# Designing an antibody Fv against a DUF3811 protein

The target was a DUF3811 domain-containing protein from Gammaproteobacteria: MKRLADLTPAEKKFIDDALAEAERVAGQKLNRPNRYIVVNRARAQIESARYAEKKRLEREAERQAGSFTWSKPVSFRR

The starting Fv, with heavy (H:) and light (L:) chains each numbered sequentially: VH: QVQLQESGPGLVKPSETLSLTCAVSGYSVSTDSYNGWIRQPPGKGLEWIGSIDYKRNTDYNPSLKSRVTISVDTSKNQFSLKLSSVTAADTAVYYCAGIDDESLSLENWGQGTLVTVSS VL: QSVLTQPPSVSAAPGQKVTISCSGSSSNGELGPISWYQQLPGTAPKRLIYDNNQRPSGIPDRFSGSKSGTSATLGITGLQTGDEADYYCGTFDFNDNFVFGGGTKLEIK

This is the structural model for those sequences.
């Protein structure tokens, strides 16, 4: 699991925006435990998005491998 | 590499002010830092004193807050503790620490320095 | 008002396993993230576990942590004589102060 420092700039902005919104809703600066909850929730959303992209790329790679295998008629040479 | 080192007088007279400094290397106290002080009376457990962040916001242990001041000296990359009106009960090993605000834990600790309150 | 309660001591033989409990109370009934600190005799504490169950670099995996509700547990397996130390749990309270447990002395026979 990546630390916050290992996030992309877009991912860091997503966390910053989540914190800003939570402070706006609360009407005050968050204490440390409440900041932690907001950041962890945002991190879970980031990890979910990364997992979805990883699975999309894996399916694309499998499709390309099937195309390559399909272009080799090994089964026809028997 | 992060290092923290406490310094200050090891002997303080009752009613006077205990004054300690923590020298920091490996990060800047002037940006994105959270730092704290902890003490441990001989043979006893750890007691939180308080913290200061890079914006100079402080949070103090309620049992000590009337006597505690934590401050930062950015030119020396140091932060400091002053504890006023000391008694024998303030005899302890004093530690400075760097706070990891992401995990809410005390990531880096100094070696500790013993301060004895005695006449 | 947060208090973290630990047993005063635990003991076991080399090679065995122990657990050290950390029980809290708070007005919200929930503990923030728990960290654990090892203090070897005559030395400064060092962080063993952070974020409930994460190990800093250099901490062997025979040290583990968990958290459930208002309690947390430090587990140590494959006990070695060098593990004889005081162990503290800690967390930030909702007033931005850090709170330590009372500490647990681990004795290895």

Every structure and binding change here was computed, and none was measured.

## 1. H:Asp59 and H:Leu104

The first step put glutamine in place of H:Asp59, which formed a salt bridge with target Arg32, and tryptophan in place of H:Leu104, which lay against target Arg32 and Tyr36. Predicted binding was reduced, so the starting Fv remained the working design. No reliable pose emerged; lost charge pairing or added bulk may have been responsible.

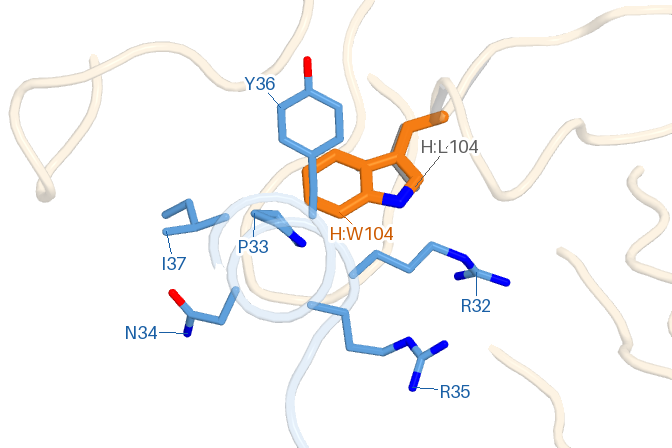
Tryptophan in place of H:Leu104, overlaid on the earlier pose near target Arg32 and Tyr36, with the old side chain gray, the new orange and the target blue. These views use one predicted model apiece and draw its polar contacts as dashes; the description keeps to bonds found in a majority of the models.

## 2. H:Asp100 and L:Phe94

Next came tyrosine in place of both H:Asp100, which had no stable contact, and L:Phe94, which touched target Pro33 and hydrogen-bonded through its backbone to Asn31. The pair was predicted to be neutral and was not kept. In a shifted pose, H:Tyr100 reached target Arg3 and Ala5, while L:Tyr94 retained only the backbone bond and H:Asp101 lost its salt bridge to target Arg32. Gains and losses plausibly cancelled.

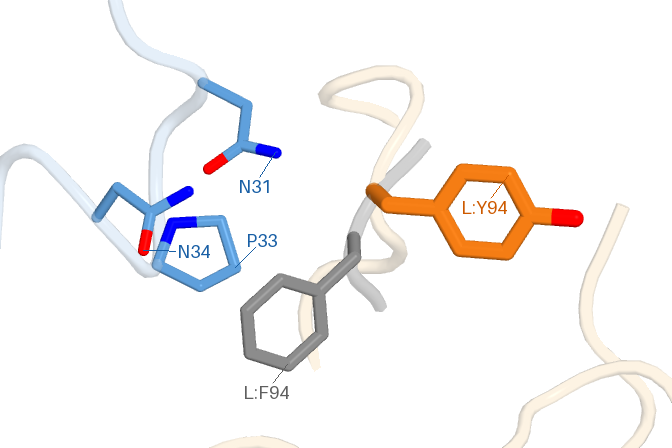
Tyrosine in place of L:Phe94, beside target Asn31 and Pro33.

## 3. H:Glu102 and H:Leu104

Within CDR-H3, leucine went in place of H:Glu102, which grazed target Arg3, Leu4 and Tyr36, and asparagine in place of H:Leu104, against target Arg32 and Tyr36. Predicted binding was improved, and this became the working design.

The pose moved. H:Leu102 met target Val39 and made a backbone hydrogen bond to Arg43, which also gained a salt bridge from L:Asp51. H:Asn104 hydrogen-bonded to both the backbone and side chain of target Arg32. Each replacement seemed to suit its surroundings, one hydrophobic and one polar, though neither was tested alone.

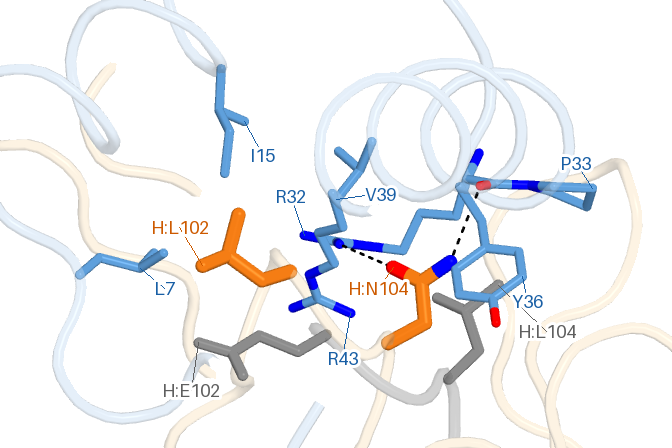
Leucine in place of H:Glu102 and asparagine in place of H:Leu104, near target Arg32, Val39 and Arg43.

## 4. L:Phe92 and L:Asp96

CDR-L3 received glutamine in place of L:Phe92, which rested on target Arg32, and tryptophan in place of L:Asp96, which touched target Asn31 and Arg32 and hydrogen-bonded to the latter's backbone. This was predicted to be strongly deleterious and was dropped. The complex could not be placed confidently, perhaps because both replacements disturbed the fit around that arginine.

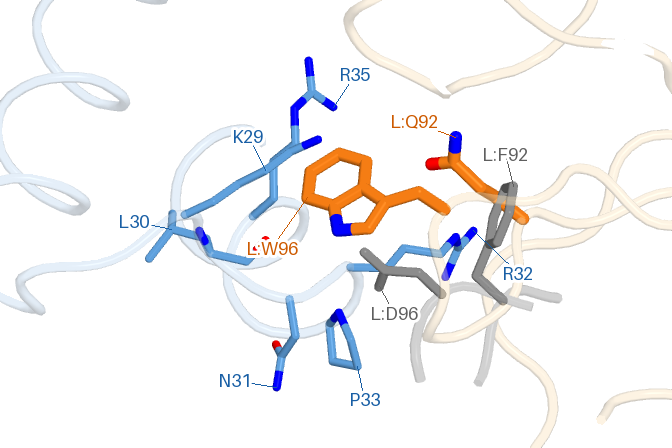
Glutamine in place of L:Phe92 and tryptophan in place of L:Asp96, around target Asn31 and Arg32.

## 5. H:Asn104 and L:Asp96

This step tried valine in place of H:Asn104 and proline in place of L:Asp96, changing two hydrogen-bond partners of the target's Arg32 backbone. Predicted binding was greatly reduced, and the working design stood. There was no dependable pose, but neither new side chain can hydrogen-bond, which offered a likely explanation.

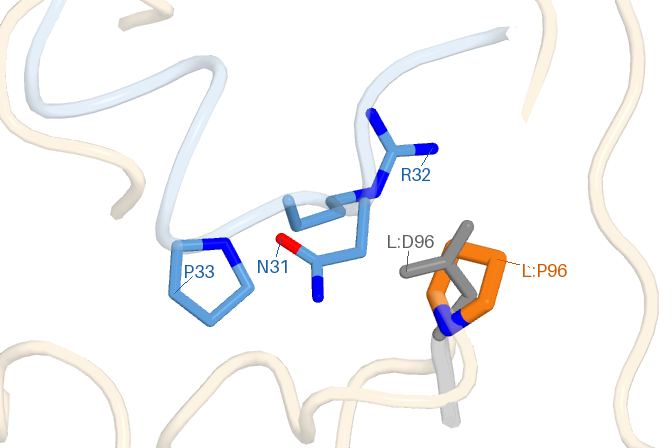
Proline in place of L:Asp96, near target Asn31, Arg32 and Pro33.

## 6. H:Asp53 and H:Asn104

Tyrosine went in place of H:Asp53, which brushed target Lys29, and isoleucine in place of H:Asn104, the double hydrogen-bond partner of target Arg32. The pair was expected to reduce affinity sharply and was discarded. No pose was trustworthy. Isoleucine, like valine, presumably forfeited the asparagine's bonds, although the tyrosine could have contributed.

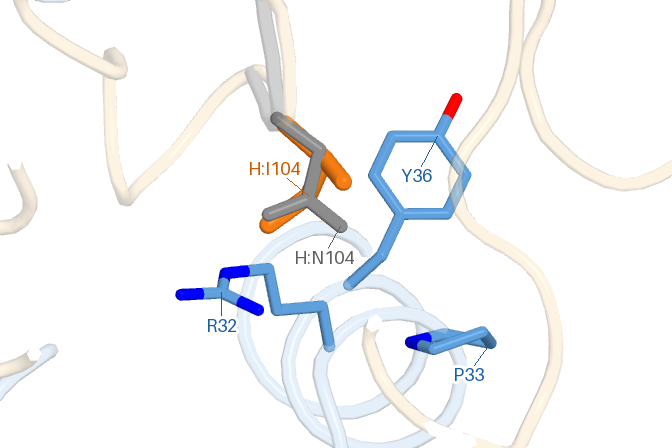
Isoleucine in place of H:Asn104, beside target Arg32 and Tyr36.

## 7. H:Leu102 and L:Phe92

Then came arginine in place of H:Leu102, which engaged target Val39 and Arg43, and tryptophan in place of L:Phe92, against target Arg32. The combination was predicted to be deleterious and was left behind. L:Trp92 still touched that arginine, while H:Arg102 turned to target Lys12 and Ile15 and formed a salt bridge with Asp16. That bridge may not have repaid the leucine's lost contacts.

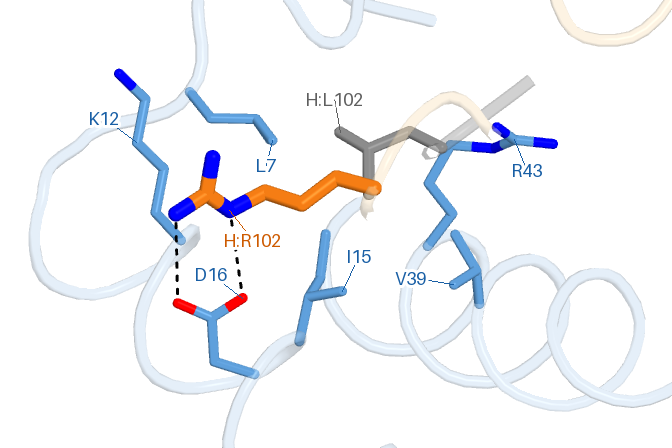
Arginine in place of H:Leu102, among target Lys12, Ile15, Asp16 and Val39.

## 8. H:Asp101 and L:Asp96

Threonine was tried in place of H:Asp101, by now paired with target Arg35, and tyrosine in place of L:Asp96, beside target Asn31 and Arg32. Predicted binding was severely reduced, so neither stayed. Without a credible pose, a lost salt bridge and crowding by the ring were only possible causes.

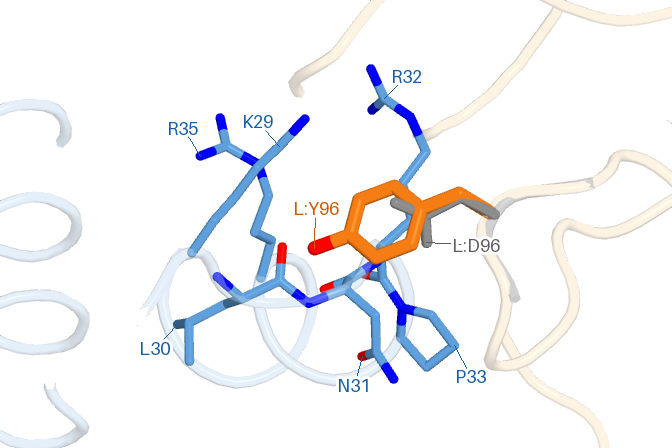
Tyrosine in place of L:Asp96, overlaid on the earlier pose near target Asn31 and Arg32.

## 9. H:Ile99 and L:Phe92

This step placed tryptophan in place of H:Ile99, which skimmed target Arg32, and glutamate in place of L:Phe92, which leaned on it. The result was predicted to be highly deleterious and was set aside. No convincing pose formed. Glutamate might seem a natural partner for arginine, but this site may have needed nonpolar packing, or lacked room for the tryptophan.

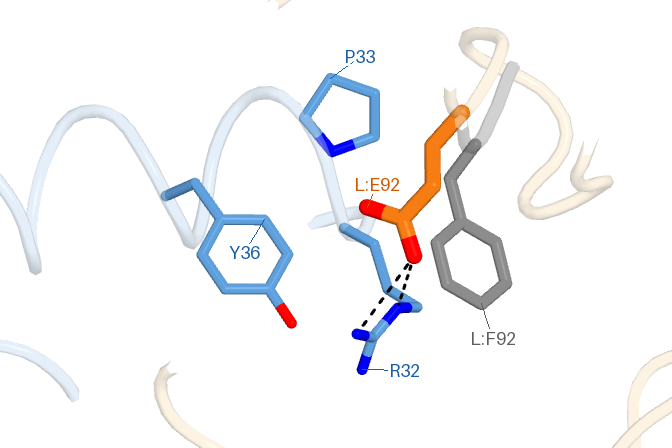
Glutamate in place of L:Phe92, near target Arg32, Pro33 and Tyr36.

## 10. H:Tyr34 and L:Pro33

CDR-H1 took tryptophan in place of H:Tyr34, which scarcely reached target Arg32 and Arg35, and CDR-L1 took valine in place of L:Pro33, against target Tyr36. Together they were expected to enhance affinity, and both joined the working design. H:Trp34 now lay against target Arg32, and L:Val33 kept the Tyr36 contact, though L:Asp51 stopped packing there. A broad indole suits arginine's flat, charged end, but the valine may also have helped.

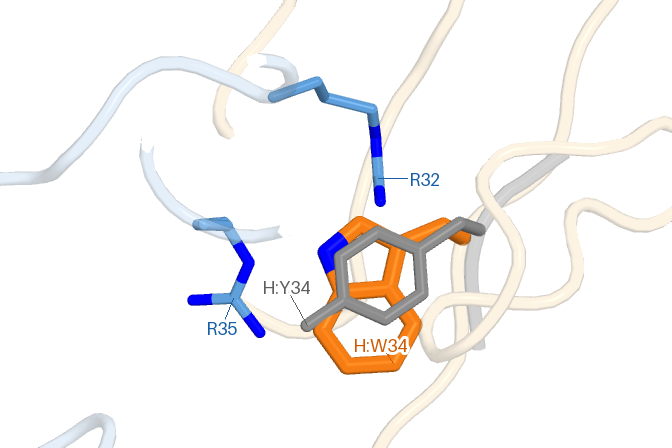
Tryptophan in place of H:Tyr34, beside target Arg32 and Arg35.

## 11. H:Asp101 and L:Asp96

Glutamate went in place of H:Asp101, the partner of target Arg35, and glutamine in place of L:Asp96, against target Asn31 and Arg32. Predicted binding was greatly reduced, and the pair was rejected. The salt bridge and the bond to the target's Arg32 backbone survived, but L:Gln96 no longer packed against that arginine, and L:Phe94 lost its backbone bond to target Asn31. The longer side chains may have strained a close fit.

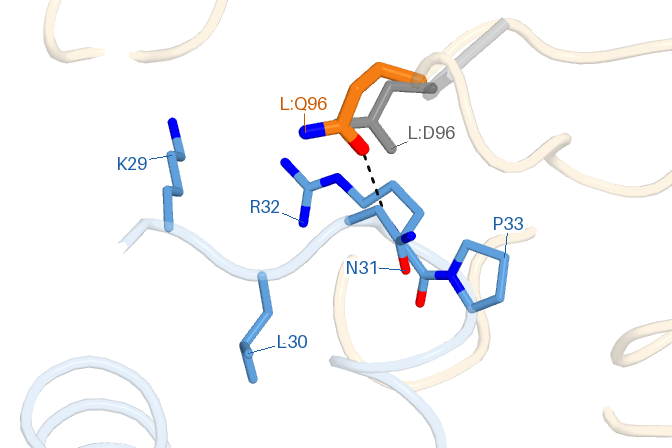
Glutamine in place of L:Asp96, near target Asn31 and Arg32.

## 12. H:Ser103, L:Gly32 and L:Asp96

Three replacements came together: threonine in place of H:Ser103, which grazed target Tyr36 and Arg43; proline in place of L:Gly32, which had no lasting contact; and asparagine in place of L:Asp96, against target Asn31 and Arg32. They were predicted to be beneficial, and all were carried forward.

The pose shifted, and L:Pro32 met target Pro33, while H:Thr103 stayed peripheral. L:Asn96 made the same contacts as the glutamine had, but at aspartate's length. Added packing and a stiffer loop could explain the gain, though no replacement was isolated.

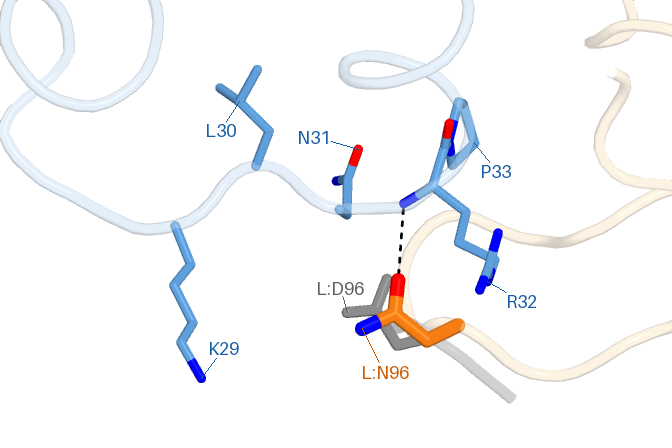
Asparagine in place of L:Asp96, near target Asn31, Arg32 and Pro33.

## 13. H:Trp34 and L:Phe92

Two rings lying against target Arg32 were changed, with asparagine in place of H:Trp34 and leucine in place of L:Phe92. Predicted binding was essentially unchanged, and the working design was retained. L:Leu92 preserved the packing, H:Asn34 hardly reached the arginine, and H:Asp101 lost its bridge to target Arg35. The contacts did not explain why these losses cost so little.

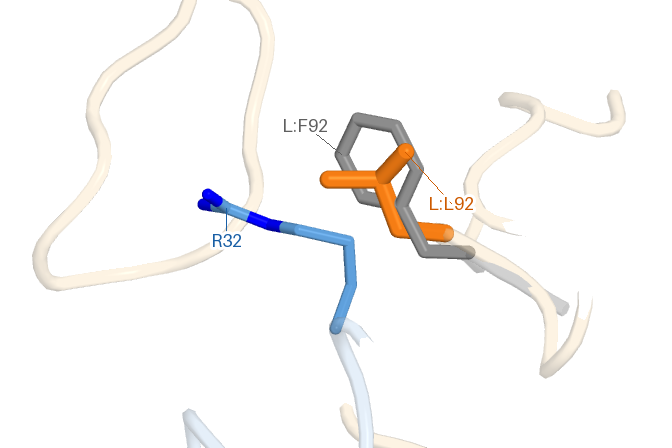
Leucine in place of L:Phe92, beside target Arg32.

## 14. H:Asn104 and L:Asn96

Two starting residues returned, leucine in place of H:Asn104 and aspartate in place of L:Asn96; both asparagines had bonded to the target's Arg32 backbone. This was expected to reduce affinity greatly and was not adopted. L:Asp96 still bonded there, and H:Leu102 gained target Leu4, but H:Leu104 offered only packing against target Arg32 and Tyr36. Since aspartate had served in earlier working designs, suspicion fell on the missing H:Asn104 bonds, without proof.

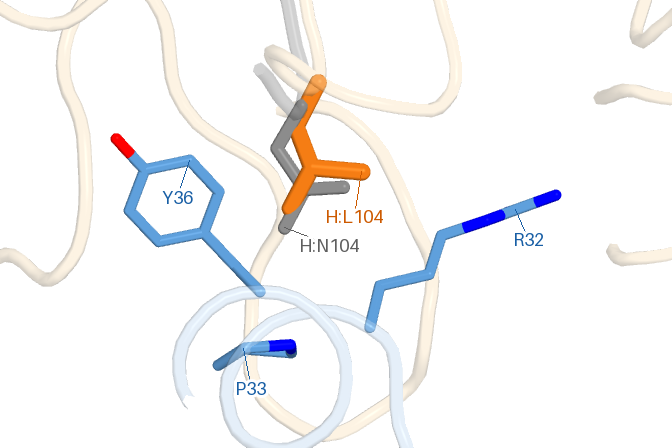
Leucine in place of H:Asn104, near target Arg32 and Tyr36.

## 15. H:Asp100 and H:Leu102

Tyrosine went in place of H:Asp100, which brushed target Lys2, and phenylalanine in place of H:Leu102, which engaged target Ile15, Val39 and Arg43. Predicted binding was reduced, so neither was kept. In a shifted pose, H:Tyr100 remained marginal, while H:Phe102 added contacts along the target's N-terminus and H:Glu107 paired with target Arg3. However, the bridges from H:Asp101 to target Arg35 and L:Asp51 to target Arg43 broke, perhaps outweighing those gains.

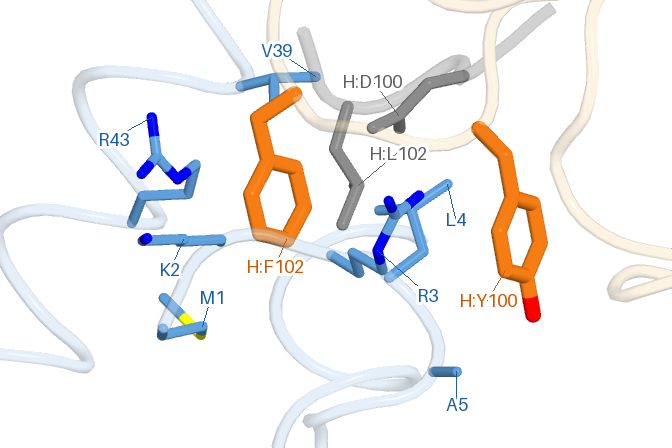
Tyrosine in place of H:Asp100 and phenylalanine in place of H:Leu102, near target Arg3, Leu4, Val39 and Arg43.

## 16. L:Asp51 and L:Asn96

Glycine was tried in place of L:Asp51, which bonded to target Tyr36 and Arg43, and tyrosine in place of L:Asn96, at target Asn31 and the Arg32 backbone. The pair was predicted to be strongly deleterious and was dropped. L:Gly51 lost both bonds, while L:Tyr96 spread over target Lys29, Asn31, Arg32 and Arg35 and bonded to the Leu30 backbone. The pose moved, and H:Asn104 and L:Phe94 each lost a hydrogen bond, suggesting that broader contact could not make up for precise alignment.

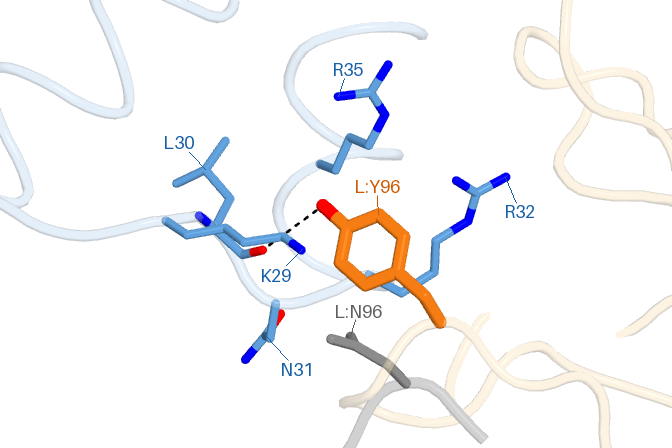
Tyrosine in place of L:Asn96, among target Lys29, Leu30, Asn31 and Arg32.

## What this target wants

The best design came from step 12 and combined the replacements of steps 3, 10 and 12: VH: QVQLQESGPGLVKPSETLSLTCAVSGYSVSTDSWNGWIRQPPGKGLEWIGSIDYKRNTDYNPSLKSRVTISVDTSKNQFSLKLSSVTAADTAVYYCAGIDDLTNSLENWGQGTLVTVSS VL: QSVLTQPPSVSAAPGQKVTISCSGSSSNGELPVISWYQQLPGTAPKRLIYDNNQRPSGIPDRFSGSKSGTSATLGITGLQTGDEADYYCGTFDFNNNFVFGGGTKLEIK

Its predicted binding was greatly improved over the start, with moderate confidence in the modelled interface.

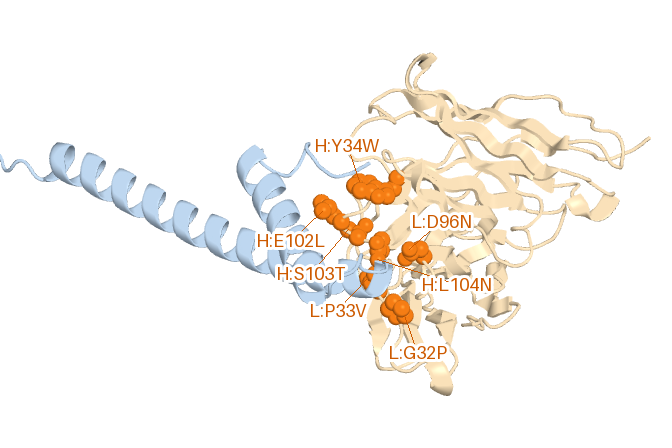
The final complex, with the target pale blue, the binder pale orange and side chains differing from the start as orange spheres.

The predictions favored a binder that surrounded target Arg32: asparagine at H:104 for hydrogen bonds, a short polar side chain at L:96, and nonpolar packing at L:92. H:Trp34 added contact there but appeared replaceable. They also favored leucine at H:102 against target Ile15 and Val39, compact nonpolar residues at L:32 and L:33 against target Pro33 and Tyr36, and aspartates at H:101 and L:51 facing target Arg35 and Arg43, with the L:Phe94 backbone bond to target Asn31 intact.

Because replacements always came in groups, these preferences remained inferences. The predictions argued against hydrophobic residues at H:104, proline or longer side chains at L:96, polar residues at L:92, and bulk at H:102 that won new contacts at the expense of established ones.